# Nanobody mutations against a Paenibacillus helix-turn-helix protein

The target was the helix-turn-helix conjugative transposon-like domain-containing protein from Paenibacillus.

Target sequence, possibly a single domain: MEAEGTRNPEGISHQFVETVKKAQNGDKASMEDILSLFSVDIEYLSKFIMLPREEAIQTLKIELMNIVYQDL

Starting nanobody (VHH), numbered sequentially along the chain: EVQLVESGGRLVRTGGSLRLSCAASGFTIGDYPGGWFRQAPGKEREVVAAIGRGFGLTWHADFVKGRFTISRDNAKNTVYLQMNSLKPEDTAVYYCAANEILSPTSEYYYWGQGTQVTVSS

Predicted structure:
């Protein structure tokens, strides 16, 4: 079980949680940090989308932002 | 030491459902982008669904959208493919894979041995 709290001993995951909270509250710099953190995943998944690369990347960035607002 | 083991493939009727499992050992599956791929006899391997690290962006191929769902359970170190409304053309060996992101191109994958799904009419 990956419950928060005791699974975060050095504060790295705590810093991520705080960044997510700021982004959920509209802090654009925090959202940009999250998008950058997952840029490798966005690049990986973009290879499967049948759109020009830049459009595929933009689609995935929008999906990630939605996940941040809804699931985190 | 690093392994991915698929399970759950079997013979099912058209319209049926299956859930495939991909259990990882020797590494944390949620630390790597990954996916499910399939290969039918005489065909090239094709991507079915993909999932990113952590809380997991997902992508599904158009030919399975609405029918198949990729997911991950980090506590069990396992990736799943829920397959609904199965059709004979879904018959294939299904492979799970984890992408090694140490390369700028990320073209190196760890693969399982595959699990056979056969859909009868």
């Amino acid at each position: 079980m990956e419950a928060e709290g005791t699974r975060n001993p050095e504060g790295i995951s705590h810093q991520f949680v705080e960044t997510v909270k700021k982004a959920q509250n509209g802090d654009k710099a925090s959202m940009e940090d999250i998008l950058s953190l997952f840029s490798v995943d966005i690049e990986y998944l973009s290879k499967f989308i049948m759109l020009p690369r830049e459009e595929a990347i933009q689609t995935l960035k929008i999906e990630l932002m939605n996940i941040v607002y809804q699931d985190l | 030491e690093v392994q991915l083991v698929e399970s759950g493939g079997r013979l099912v009727r058209t319209g049926g459902s299956l859930r495939l499992s991909c259990a990882a050992s020797g590494f944390t599956i949620g630390d790597y982008p990954g996916g499910w791929f399939r290969q039918a006899p005489g065909k090239e391997r094709e991507v079915v669904a993909a999932i990113g690290r952590g809380f997991g962006l997902t992508w599904h191929a158009d030919f399975v959208k609405g029918r198949f769902t990729i997911s991950r359970d980090n506590a069990k170190n396992t990736v799943y493919l829920q397959m609904n409304s199965l059709k004979p053309e879904d018959t294939a060996v299904y492979y799970c894979a984890a992408n090694e992101i140490l390369s700028p191109t990320s073209e190196y994958y760890y693969w399982g041995q595959g699990t056979q799904v056969t859909v009868s009419s």

All structures and outcomes here were computed predictions, not laboratory measurements.

Round 1. P33T replaced a proline in the binder's CDR1 that rested against target Y44. The mutation was predicted to weaken binding. The variant could not be placed on the target with confidence, so its contacts were unknown, but a small, polar threonine may have been a poorer partner for the tyrosine ring.

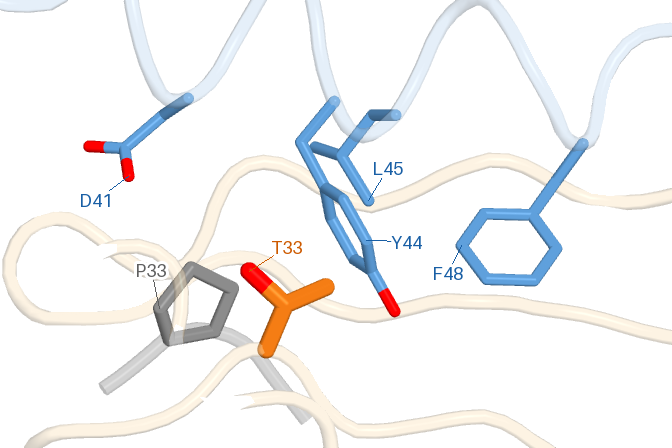
P33T with target D41, Y44, L45 and F48, showing the old side chain in gray, the new one in orange and target residues in blue. The close-ups each come from a single predicted structure, whose polar contacts are dashed; the discussion ignores those that don't recur across predictions.

Round 2. Y109R put arginine in place of a CDR3 tyrosine that also lay against target Y44. The modelled interaction got weaker. No reliable pose emerged; a flexible, charged side chain probably could not reproduce the packing between the two aromatic rings.

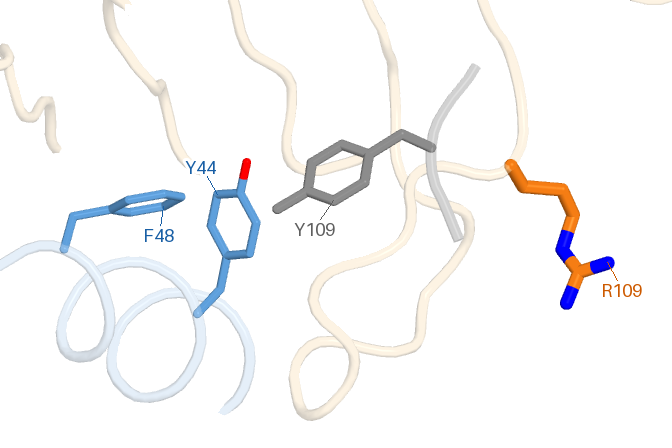
Y109R with target Y44 and F48.

Round 3. A50G removed the methyl group with which this CDR2 residue touched target F48. It was predicted to impair binding. The resulting complex was uncertain, although a lost nonpolar contact or a looser backbone could have accounted for the effect.

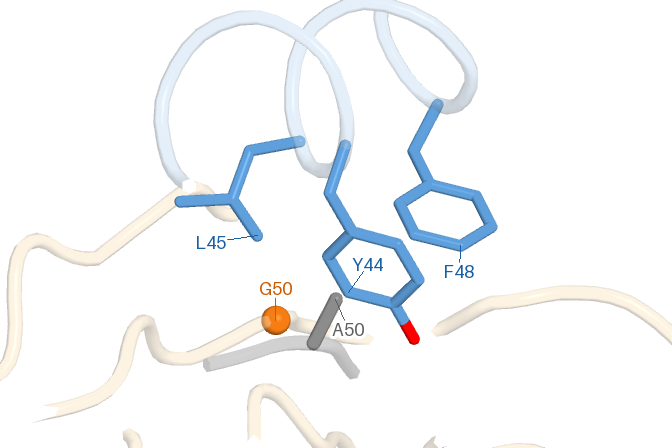
A50G beside target Y44, L45 and F48.

Round 4. N99G took away a CDR3 side chain that packed against target Y44. The change was predicted to be deleterious. There was no dependable pose to inspect, but glycine may have left a gap beside the target ring.

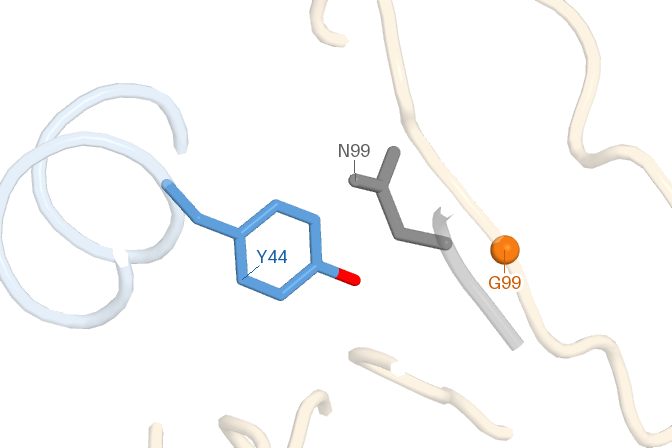
N99G next to target Y44.

Round 5. L57Y exchanged a CDR2 leucine that contacted target L45 and L64 for tyrosine. Predicted binding weakened, and the binder's placement became uncertain. This aliphatic part of the target plausibly suited leucine better than a longer, rigid ring tipped with a hydroxyl.

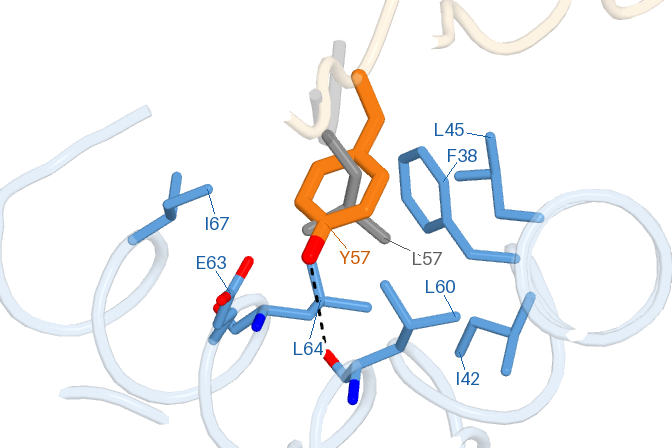
L57Y among target residues including L45, L60, L64 and I67.

Round 6. N99V replaced the CDR3 asparagine beside target Y44 with valine. It was predicted to be neutral and was not kept. The pose shifted, and the valine met target F48 instead. Set against the glycine result, this suggested that having some bulk at position 99 mattered more than having an amide.

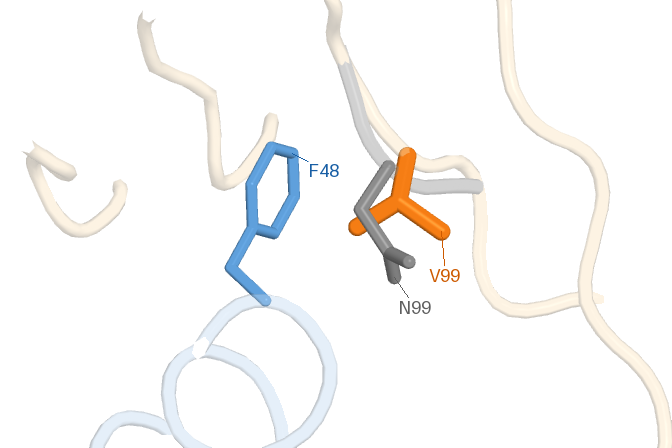
N99V with target F48, the old binder laid onto the new pose.

Round 7. R53D reversed a charge in CDR2. The arginine had hydrogen-bonded to the backbone of target L37 and engaged target D41 through packing, a backbone hydrogen bond and a salt bridge. The mutation was predicted to be harmful. No trustworthy pose was obtained, but aspartate would be expected to forfeit the salt bridge and repel D41.

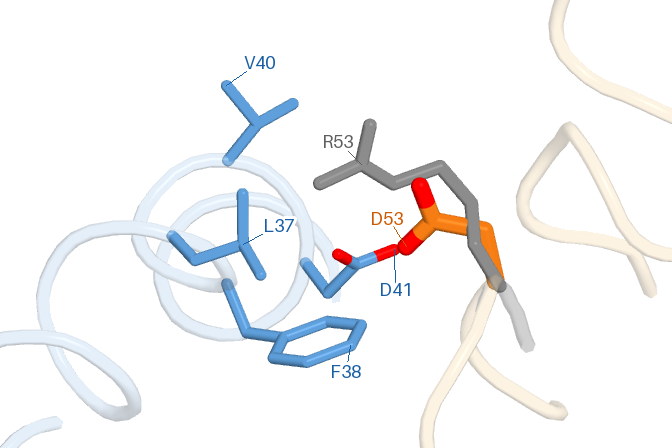
R53D laid onto the earlier design's pose, with target L37, F38, V40 and D41.

Round 8. T105D+Y108K changed two CDR3 residues that had no consistent contact with the target. The modelled interaction stayed about as strong, and the pair was not carried forward. Although the pose moved, neither new residue found a steady partner on the target, which probably explained why the charges were tolerated.

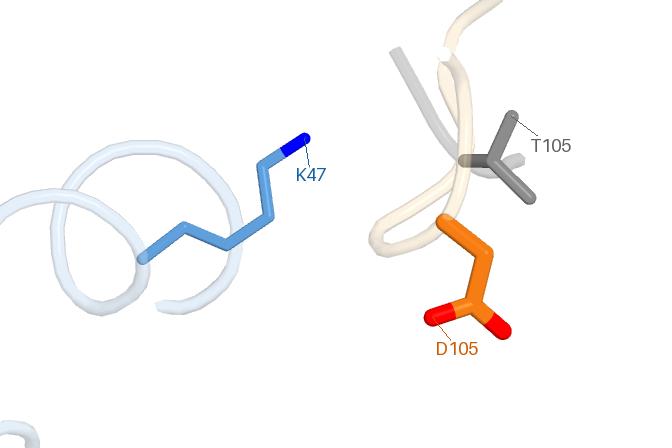
T105D with target K47.

Round 9. F55D substituted aspartate for a CDR2 phenylalanine that leaned on target F38. This was predicted to impair binding. The variant had no well-defined placement; a short, charged side chain was presumably a poor match for the hydrophobic surface the ring had covered.

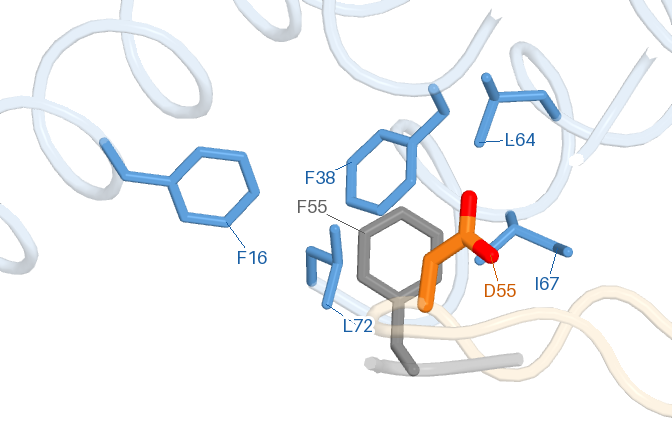
F55D laid onto the earlier design's pose, with target residues including F16, F38, L64 and I67.

Round 10. A50L enlarged the CDR2 alanine that touched target F48. The modelled interaction got weaker, leaving the starting nanobody as the best design so far. The pose was unreliable, but with glycine also disfavored, the site seemed to benefit from a side chain while lacking room for leucine's branched shape.

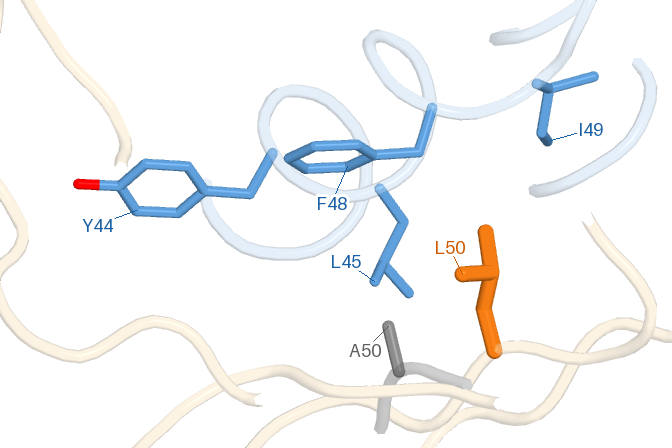
A50L with target Y44, L45, F48 and I49.

Round 11. W59I swapped a CDR2 tryptophan lying on target F48 and I49 for isoleucine. The mutation was predicted to improve binding, and the variant became the best design so far. Isoleucine retained both contacts and also reached target L45. The compact aliphatic side chain probably settled into this hydrophobic patch more closely than the broad indole had.

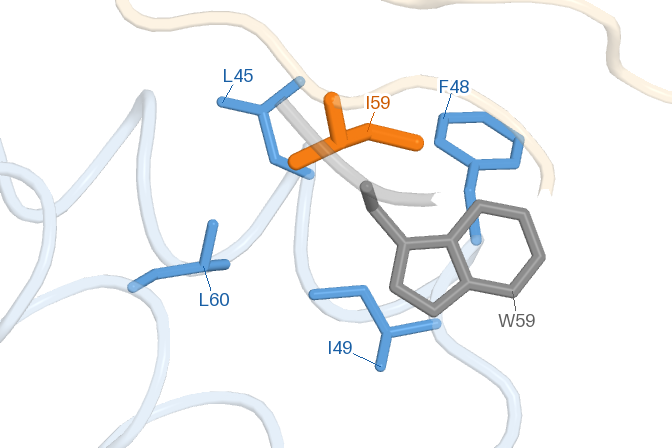
W59I with target L45, F48, I49 and L60.

Round 12. A50M+I59V altered two CDR2 residues: A50 touched target F48, and I59 touched target L45, F48 and I49. Together they were predicted to be neutral and were not adopted. In a shifted pose, the methionine contacted target Y44 and F48, while the valine kept F48 and I49 but lost L45. Binder P104 picked up target V40 and E43, and binder Y109 gained a hydrogen bond to Y44. Meanwhile, binder G34 lost its backbone hydrogen bond to Y44, and binder F37 came away from F48. The gains and losses may have cancelled, with flexible methionine perhaps easier to accommodate than leucine.

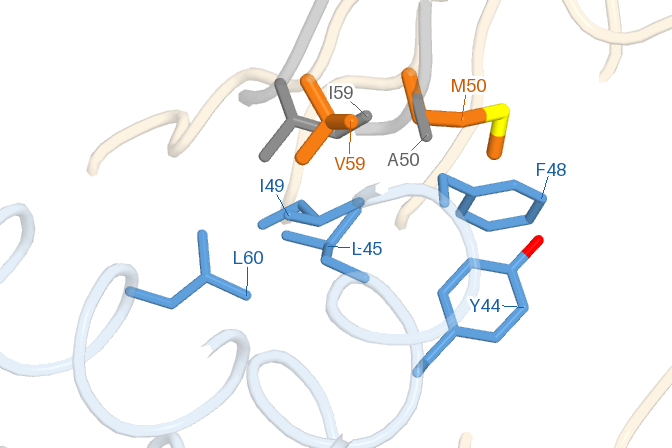
A50M+I59V with target Y44, L45, F48, I49 and L60.

Round 13. P33W introduced tryptophan at the CDR1 proline that packed against target Y44. It was predicted to weaken binding greatly. The complex could not be modelled with confidence, and the indole may simply have been too large for the space.

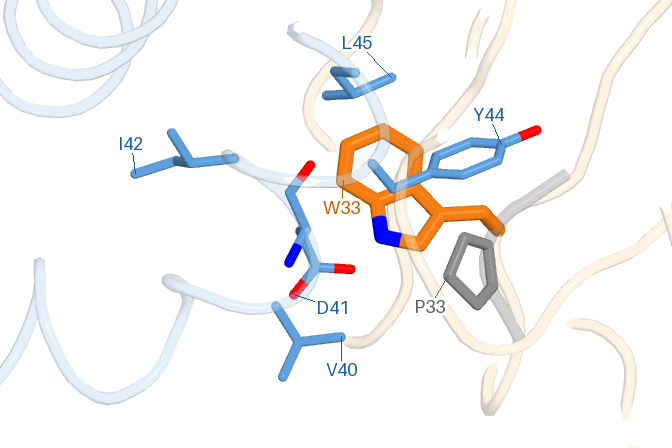
P33W laid onto the earlier design's pose, with target residues including D41, Y44 and L45.

Round 14. G35K+G52K replaced two glycines, G35 in CDR1 grazing target Y44 and G52 in CDR2 only just reaching target D41 and L45. The pair was predicted to be strongly deleterious. No reliable pose resulted. Long, charged side chains probably crowded a region where the binder's backbone ran close to the target, though the effect could not be assigned to either mutation alone.

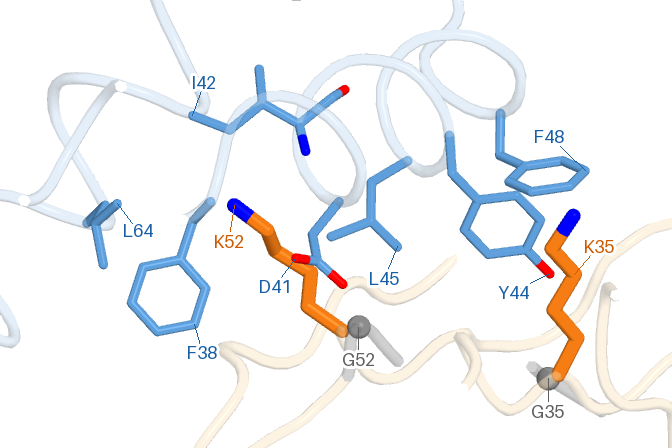
G35K+G52K laid onto the earlier design's pose, with target residues including D41, Y44 and L45.

Round 15. R53Y replaced the CDR2 arginine, which at this stage packed against target V40 and D41, hydrogen-bonded to the backbone of target L37, and made a backbone hydrogen bond and a salt bridge with D41. The modelled interaction got much weaker, and its geometry was uncertain. Tyrosine and aspartate both removed the positive charge, pointing to the salt bridge as a likely requirement.

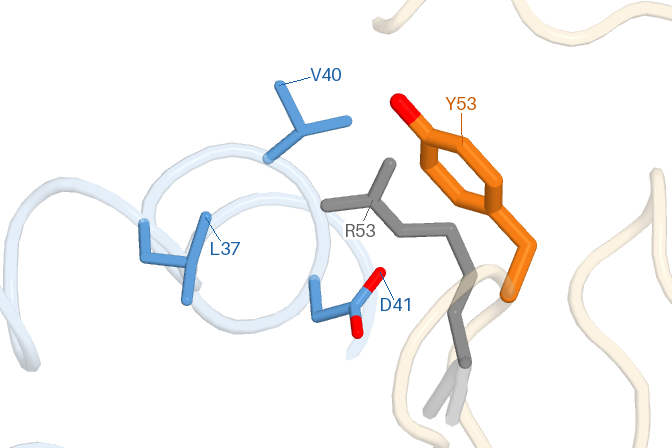
R53Y with target L37, V40 and D41.

Round 16. P33L+N99I changed a CDR1 and a CDR3 residue that both rested on target Y44. The pair was predicted to strengthen binding and joined W59I in the best design so far. Leucine spanned target D41, Y44 and L45, and isoleucine stayed on Y44. That tyrosine also gained packing from binder E107 and a hydrogen bond from binder Y109, but lost the backbone hydrogen bond from binder G34. Binder F37 and A50 no longer touched target F48. Fuller nonpolar packing around Y44 probably outweighed the losses, although neither mutation was tested alone.

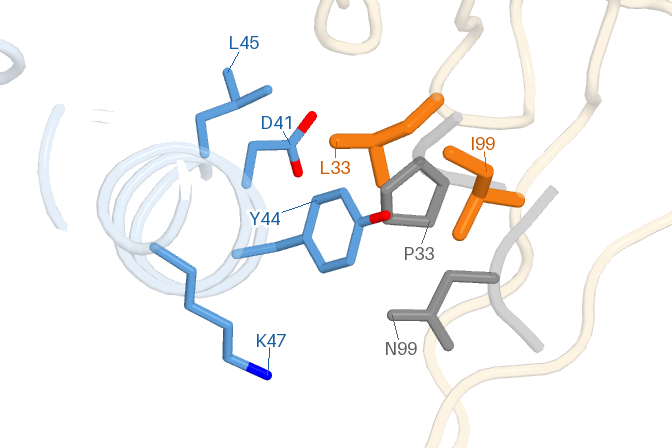
P33L+N99I with target D41, Y44, L45 and K47.

Round 17. G54Y added a ring at a CDR2 glycine that only brushed target F38. It was predicted to be beneficial and was carried into the best design so far. The tyrosine packed against F38, as binder R53 now did too, while binder F55 gained target I34 and binder L57 gained target L64. Covering the phenylalanine with another aromatic ring may have helped seat the whole loop.

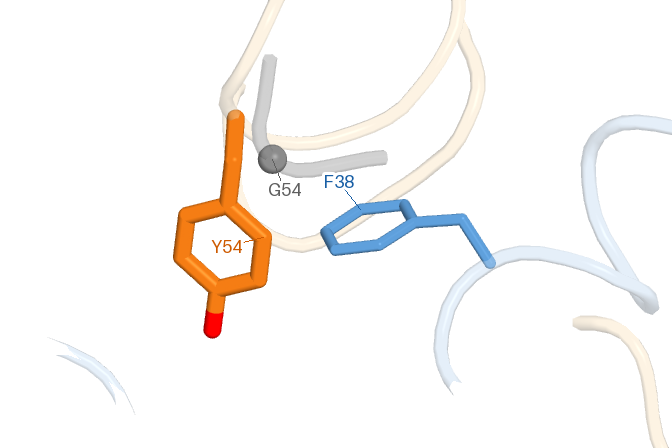
G54Y next to target F38.

Round 18. L33Y replaced the CDR1 leucine that lay across target D41, Y44 and L45. The mutation was predicted to impair binding severely. The variant could not be positioned reliably; as with tryptophan, a bulky, rigid ring probably did not fit here.

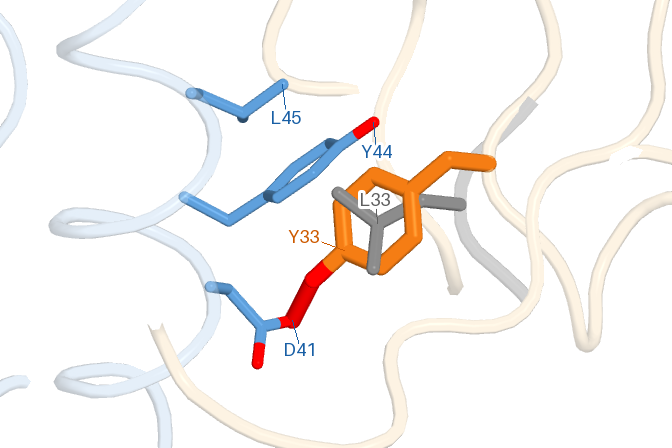
L33Y with target D41, Y44 and L45.

Round 19. L33F put phenylalanine in place of the same leucine on target D41, Y44 and L45. It was predicted to be very harmful and was not kept. The ring touched the same residues, but the pose shifted. Binder R53 lost its contact with target F38 and its backbone hydrogen bond to D41, and binder L57 lost target L64. The ring seemed to fit only by displacing CDR2, suggesting that aromatic bulk, even without a hydroxyl, was the difficulty at this position.

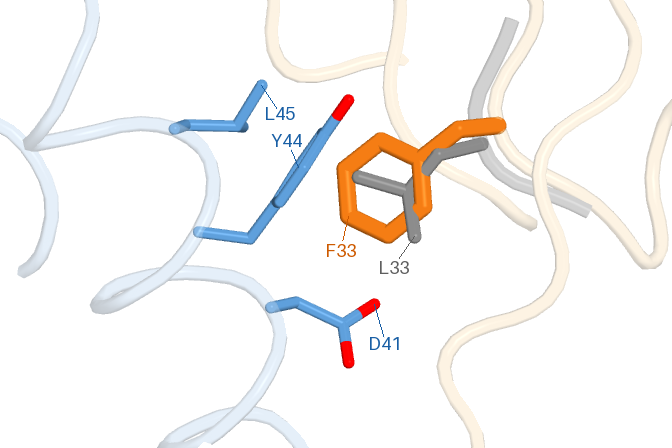
L33F with target D41, Y44 and L45.

The best design overall came from round 17 and carried P33L+G54Y+W59I+N99I. It was predicted to bind far better than the starting nanobody, and its interface was modelled with confidence.

Final sequence: EVQLVESGGRLVRTGGSLRLSCAASGFTIGDYLGGWFRQAPGKEREVVAAIGRYFGLTIHADFVKGRFTISRDNAKNTVYLQMNSLKPEDTAVYYCAAIEILSPTSEYYYWGQGTQVTVSS

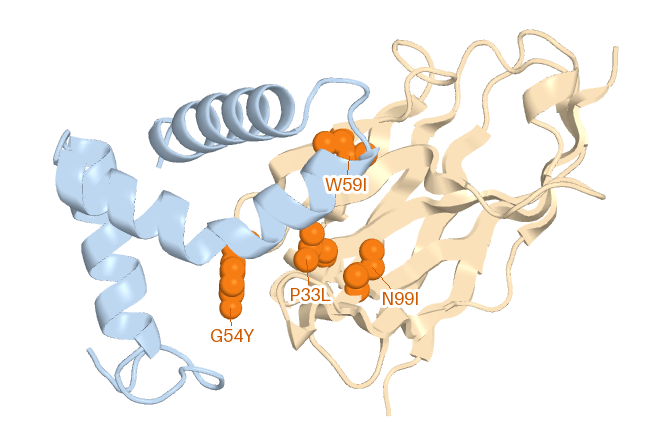
The final complex, with the target in pale blue, the binder in pale orange and the side chains that differ from the start as orange spheres.

Against this target, the predictions favored hydrophobic coverage of a mostly helical surface, much of it by CDR2. Aromatic residues suited binder positions 54 and 55: both met target F38, and F55 extended into a patch that included target F16, V20, I34 and L64. Aliphatic residues suited the positions that followed, with leucine at 57 against target L45, L60, L64 and I67, and isoleucine at 59 against target L45, F48 and I49.

Around target Y44, the favored arrangement combined medium-sized aliphatic side chains at binder 33 and 99 with tyrosine at 109. Arginine was preferred at binder 53, where it paired with target D41. Binder E107 formed another salt bridge, with target K47, and binder I101 covered target V40 and Y44, but neither was varied.

The predictions argued against aromatic rings or threonine at binder 33, lysines at 35 and 52 together, and loss of the positive charge at 53. They also disfavored charged replacements for the rings at 55 and 109, tyrosine at 57, leucine at 50, and glycine at 50 or 99.